# Mutating a minibinder against a Triatominae dehydrogenase

The target is a dehydrogenase from Triatominae, the kissing bugs, and may represent just one domain of the enzyme. Its binding site combines a largely hydrophobic strand with neighbouring helices and the N-terminus.

Target sequence: MERWIGKVALVTGASSGIGRAIAFSLAEHGMIVLAVARRESKLKELEDSAKGLKGEIHIKVADVTKEEDVIATVQFADKQLGGLHVLVNNAGTSYCTKVLDCNLEHWRTMFDLNVFGLGMCTREAVACMKRSNIDDGHIINIS

Starting binder, 84 residues: SEEEELEKIKEEAVAKPILKLLEEEPSSNSKFLRIIWIFPFIKDGKTIIIIAKTIIISKGKTKIRTDIYKTPDGNDPELVGTVV

The predicted pose of the binder on its target:
Amino acid sequence: MERWIGKVALVTGASSGIGRAIAFSLAEHGMIVLAVARRESKLKELEDSAKGLKGEIHIKVADVTKEEDVIATVQFADKQLGGLHVLVNNAGTSYCTKVLDCNLEHWRTMFDLNVFGLGMCTREAVACMKRSNIDDGHIINIS
Amino acid sequence: SEEEELEKIKEEAVAKPILKLLEEEPSSNSKFLRIIWIFPFIKDGKTIIIIAKTIIISKGKTKIRTDIYKTPDGNDPELVGTVV
């Protein structure tokens, strides 16, 4: 992890579960982590738990299904944290195990988050990496 | 509780291969981007993780290679396929 010390990672869906564990682990190993989720209280718990780590956790409340939130989040990483080197797309949801149990609103919610949110985060992160001339950028998608 | 322990094990099992993937040094060739898909599954009380790692090299020519790994509980990744 030596080469990643002080490098910036954006982790979506960082307030719980796998996303929380990834954010903490990256910060533990010296990365500057921007942890984003919809719920501030859960992000604040993560931020507090990360005090004293080799790296840092910065929190931002964002809805990755909102294009303006995605743009503002990547801009924050770029302008306030010194760039964006790693994107972890962990925000996601699953409602139905069978087609017969899903309605249109469930499908829209899943596609908005799992497809469009992931796509917009990836687009903005890659554009940022290109502007910064980042070598060996990483996009990590948790499915 | 046992349920809380299993969920914590799953979360740790996903974090381990991410650190390992990040530790992989770039070659002397300029790499622009790596895209990694991680698929955690639970089978027979164990976490099995499938990793599809795509490497995009854009120095002069764009080359794409995808390596597929299997890692039981996030340990000792085993290469099980490559697509070029």

The binder's first strand pairs with the target's backbone from D136 to S143, while its first helix lies against target M1, W4, I18 and I22. All structures and binding changes here come from a prediction model and its scoring of the interface, not from experiments. Each mutant is made from the best design so far, called the template, and replaces it only if superior.

## S27E/I35N

What happens when binder S27, a loop residue with no lasting target contact, becomes glutamate, and I35, which rests on target I139, becomes asparagine?

The score is essentially unchanged. E27 also stays clear of the target, while N35 hydrogen-bonds to target N141, perhaps offsetting the lost packing.

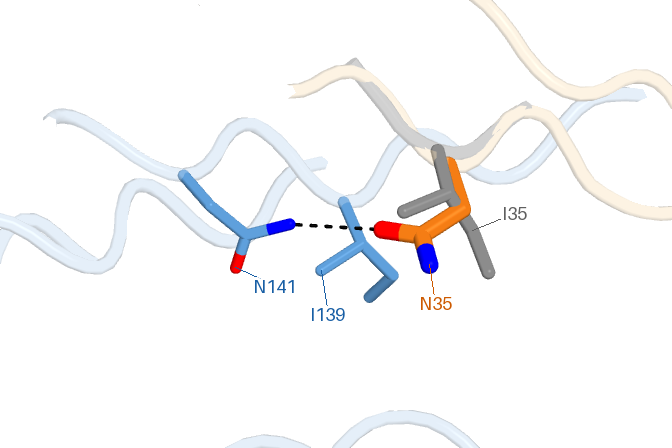
I35N with target I139 and N141, showing the old side chain in gray, the new in orange and target residues in blue. These views use one predicted model apiece and draw its polar contacts as dashes; only those that persist from model to model count as bonds in the text.

## L22F/F32N

Binder L22 sits against target M1, W4 and H138, and binder F32 against target V126 and K130. How do phenylalanine at 22 and asparagine at 32 compare?

This mutant is inferior by the score. F22 additionally reaches target L26, V86 and I140 but loses backbone hydrogen bonds to R3 and W4. N32 gives up its packing and pairs with target D135 instead of G137. Either mutation could be responsible.

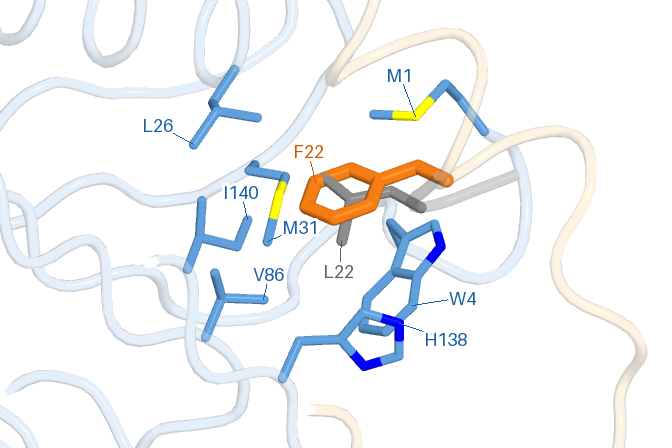
L22F among target M1, W4, L26, V86, H138 and I140.

## I38N

What does asparagine do in place of binder I38, which covers target I140 and I142 and pairs with the backbone of N141 and S143?

By the score, it is inferior. N38 only grazes target S143, with both packing and pairing gone. A hydrophobic side chain probably holds this end of the strand down.

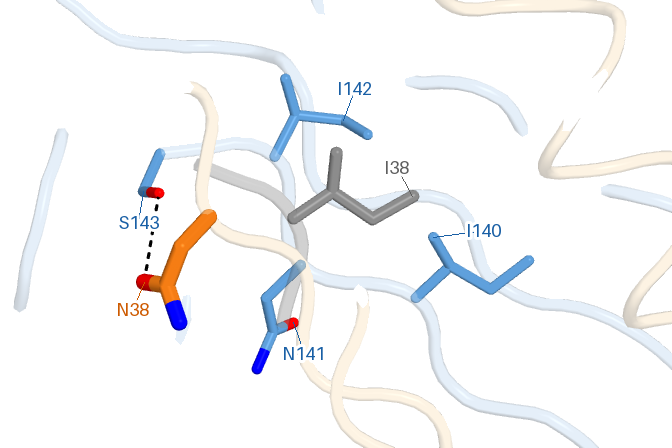
I38N beside target I140, N141, I142 and S143.

## R34N

Binder R34 forms a salt bridge with target D136 but lies near the like-charged R3. What if it becomes asparagine?

Mutant and template score about equally. N34 hydrogen-bonds to target D136 and keeps the strand pairing. Losing an attraction and a repulsion together may even out.

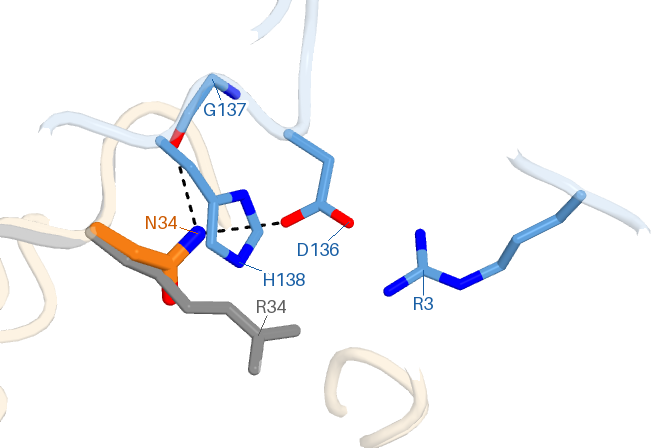
R34N with target R3, D136, G137 and H138.

## L22Y

How does tyrosine alone fare in place of binder L22, against target M1, W4 and H138?

It is inferior by the score. Y22 adds contacts with target V86 and I140 but, like phenylalanine, loses the backbone hydrogen bonds to R3 and W4. The ring may be too bulky to let the helix end settle.

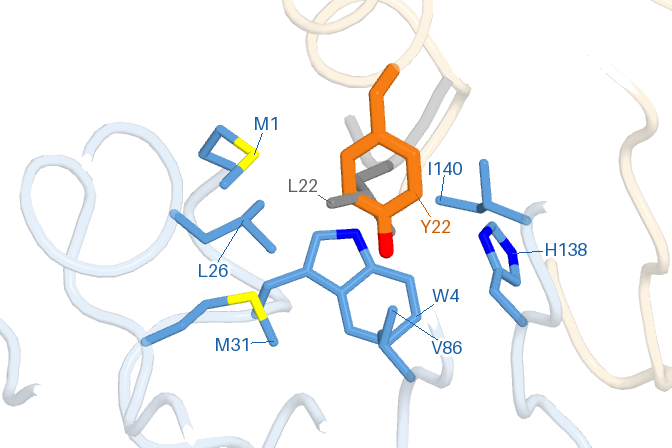
L22Y among target M1, W4, V86, H138 and I140.

## F32T

What follows when binder F32, leaning on target V126 and K130, becomes threonine?

The mutant is superior by the score and becomes the template. T32 keeps the backbone pairing with target G137, adds pairing with D135 and hydrogen-bonds to D136. A small polar residue seems to suit this acidic loop.

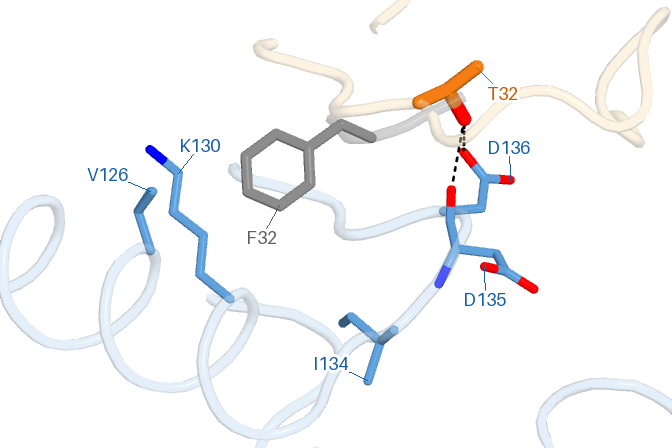
F32T with target V126, K130, D135 and D136.

## F39R

Binder F39 lies against the target's last residue, S143. What does arginine do here?

It is superior by the score, so F39R joins F32T in the template. R39 hardly meets target S143, while binder L22 gains contact with target I140 and binder E23 bonds to the backbone of target M1. The local contacts do not explain the gain.

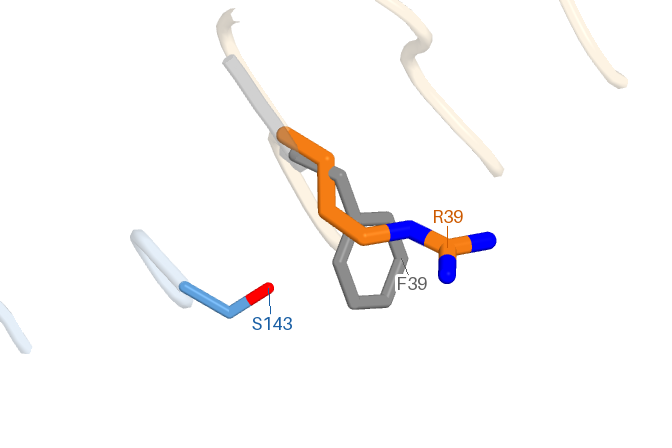
F39R next to target S143.

## A15N/P40Y

What if binder A15, which touches target I22, becomes asparagine, and P40, which skims target I18 and S143, becomes tyrosine?

The result is comparable to the template. N15 hydrogen-bonds to target S25 and Y40 rests on target I18, but these new contacts bring no evident net benefit.

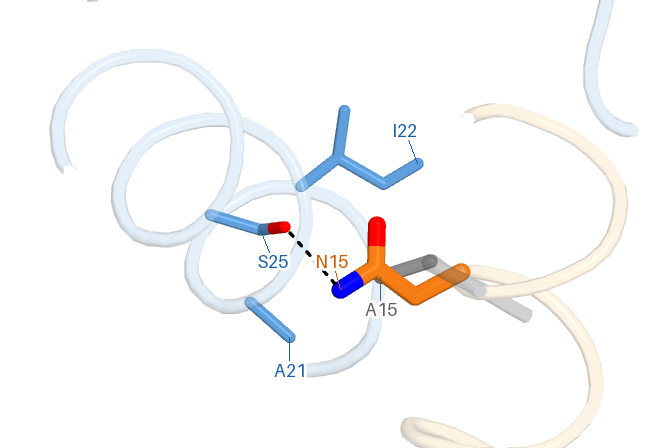
A15N with target A21, I22 and S25.

## W37F/R39F

Binder W37 contacts target L118 and N141, and binder R39 brushes target S143. How does phenylalanine at both positions compare?

The score hardly moves. F37 keeps target N141 but loses L118, and F39 settles against S143. Since F39 is inferior to arginine in the earlier comparison, the two mutations may offset each other.

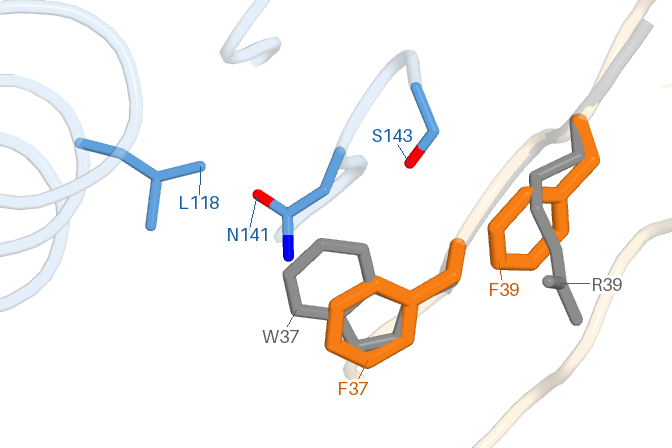
W37F/R39F with target L118, N141 and S143.

## I38W

What comes of putting tryptophan at binder I38, whose side chain now rests on target I142?

The mutant is level with the template. W38 preserves that contact and the pairing with target N141 and S143. Given the asparagine result, hydrophobic character appears to matter more here than size.

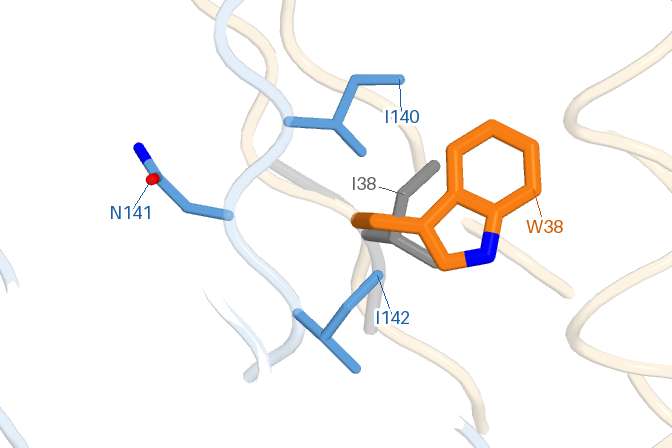
I38W beside target I140, N141 and I142.

## K31L

Binder loop residue K31 hydrogen-bonds to target N133 and touches D135. What changes with leucine?

Very little, by the score. L31 retains only the contact with target D135, which suggests that the bond to N133 is dispensable.

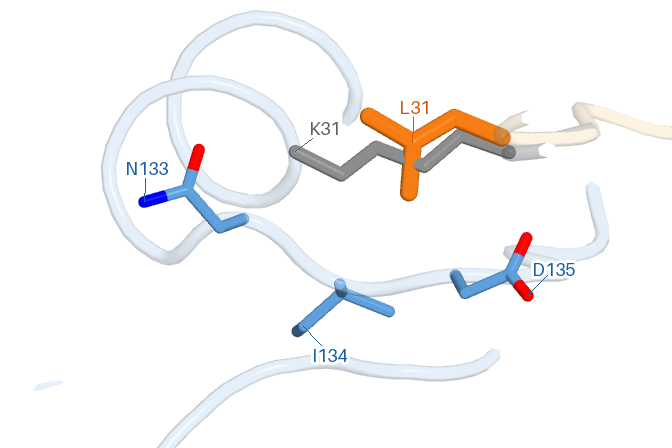
K31L with target N133, I134 and D135.

## I36R

How does arginine fare at binder I36, which lies on target I140 and pairs with I139 and N141?

It scores about the same. R36 keeps those contacts and adds a hydrogen bond to target H138. Its long aliphatic stem probably stands in for isoleucine.

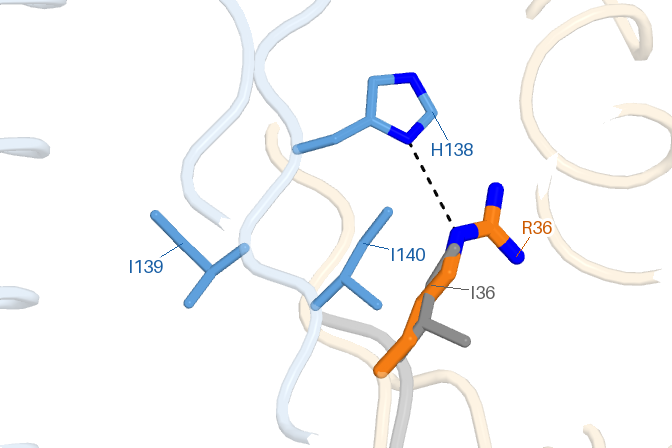
I36R beside target H138, I139 and I140.

## L22K/R39Q

Binder L22 now nestles among target M1, W4, V86, H138 and I140, while R39 just reaches target S143. What if they become lysine and glutamine, respectively?

The mutant is far inferior by the score. K22 retains only target W4, and Q39 remains marginal at S143. A charge in a largely hydrophobic pocket is a likely cause, though the mutations are not tested separately.

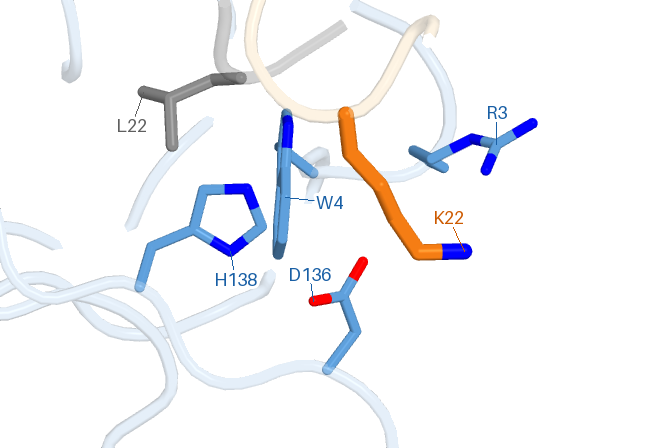
L22K with target R3, W4, D136 and H138, the old binder superimposed on the new pose.

## E23P

What does proline do at binder E23, which ends the helix, touching target M1 and bonding to its backbone?

By the score, it is inferior by a wide margin. P23 lies against target W4 and H138 and takes over the backbone bonds to R3 and W4 from binder L22. Proline, lacking an amide hydrogen, may distort the helix end and shift its seating.

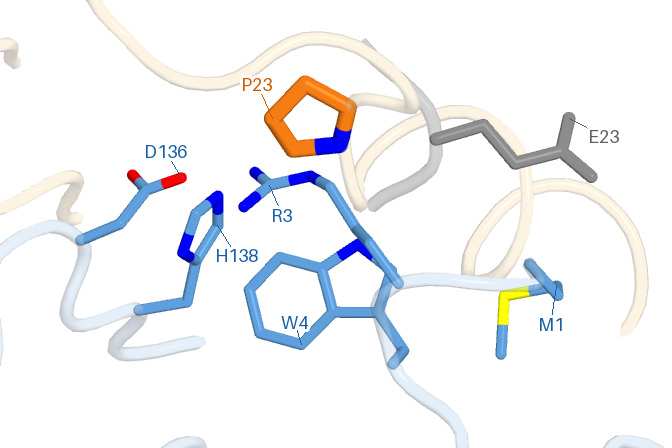
E23P among target M1, R3, W4 and H138.

## R39Y

Binder R39 makes only glancing contact with target S143. How does tyrosine compare?

Tyrosine is far inferior by the score. Y39 presses on target S143, while binder L22 loses target I140 and binder E23 loses its bond to target M1. These changes do not readily explain so large a drop, especially as phenylalanine is tolerated alongside W37F.

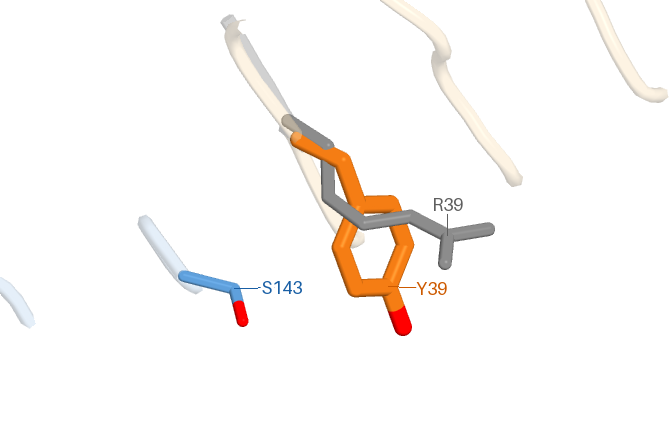
R39Y next to target S143.

## V83I

What happens when binder V83, on the fourth strand and without a stable target contact, becomes isoleucine?

The score stays about where it is. I83 makes no lasting contact either, consistent with a conservative change far from the interface.

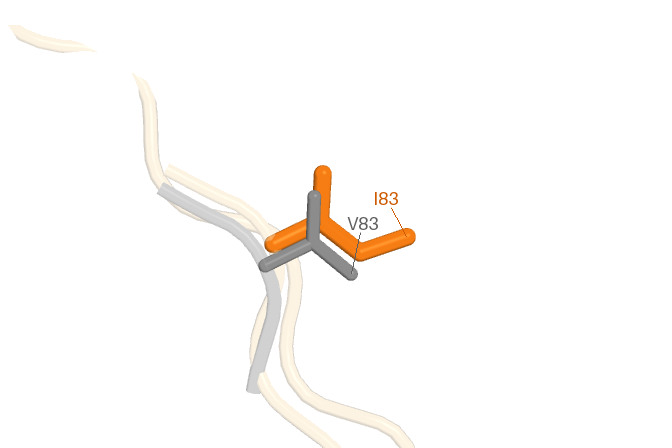
V83I, with no target residue near enough to show.

## L21Y/I36V

Binder L21 grazes target H138, and binder I36 sits on target I140. What results from tyrosine at 21 and valine at 36?

The pair is inferior by the score. Y21 hydrogen-bonds to target H138 and touches I140, V36 keeps the isoleucine's contacts, and binder L22 loses target I140. Crowding by the ring or thinner packing by valine could be responsible.

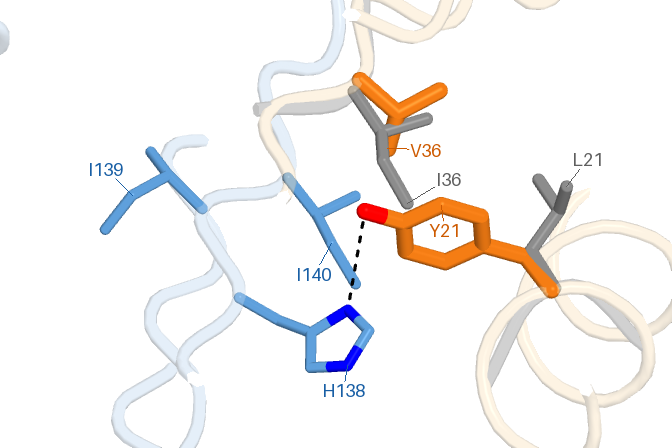
L21Y/I36V with target H138, I139 and I140.

## T32S

Binder T32 pairs with target D135 and G137 and hydrogen-bonds to D136. What if it becomes serine?

The two are on a par. S32 loses the bond to target D136 but keeps the backbone pairing, which is probably the more important feature.

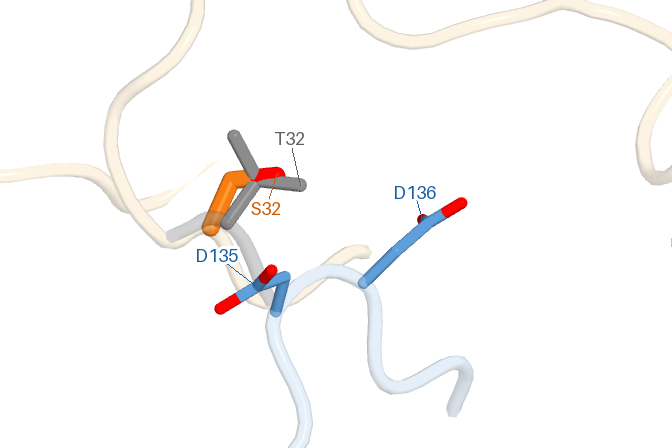
T32S beside target D135 and D136.

## E12K/P17V

In the binder's helix, E12 scarcely reaches target A21 and P17 has no persistent target contact. How do lysine at 12 and valine at 17 fare?

This mutant is superior by the score and becomes the template. Neither new residue holds a target contact, though binder I38 regains target I140 as binder L22 loses it. Removing a mid-helix proline may steady the binder, but the charge reversal could also contribute.

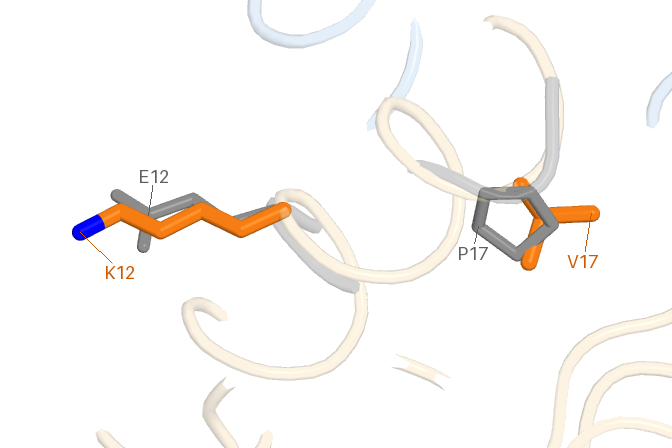
E12K/P17V, with no target residue close enough to draw.

## The design with E12K/P17V/F32T/F39R

The best design overall carries these four mutations. It is far superior to the start by the score, and its interface is predicted with confidence.

Final sequence: SEEEELEKIKEKAVAKVILKLLEEEPSSNSKTLRIIWIRPFIKDGKTIIIIAKTIIISKGKTKIRTDIYKTPDGNDPELVGTVV

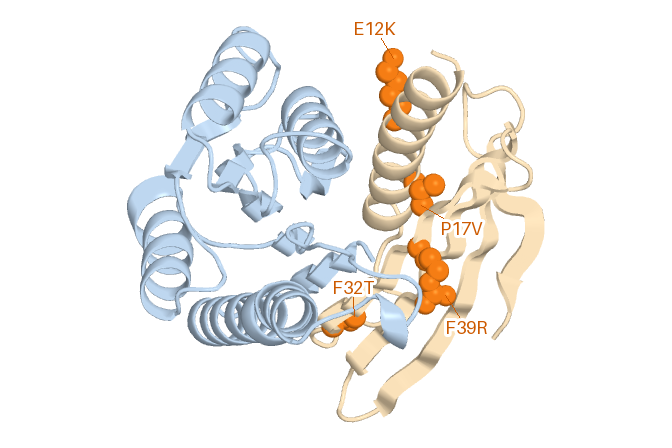
The final complex, with the target pale blue, the binder pale orange and side chains that differ from the start as orange spheres.

## What does this target want from a binder?

The predictions favor a strand whose positions 32, 34, 36 and 38 pair with the target's backbone from D135 to S143. Binder position 32 does best with threonine or serine, and 38 with a hydrophobic residue such as isoleucine or tryptophan rather than asparagine. Positions 31, 34, 35 and 36 tolerate changes in chemistry. At 39, arginine is favored and tyrosine strongly disfavored, for unclear reasons.

They also favor a helix in which binder V14, A15 and I18 cover target I18 and I22, and binder L22 fits against target M1, W4 and H138 while bonding to R3 and W4 through its backbone. Mutants with an aromatic residue or lysine at 22, or proline at 23, all lose those bonds from position 22 and have weaker predicted binding. Lysine at 12 and valine at 17 are favored as a pair. Overall, preserving the seating of helix and strand appears to matter more than adding contacts.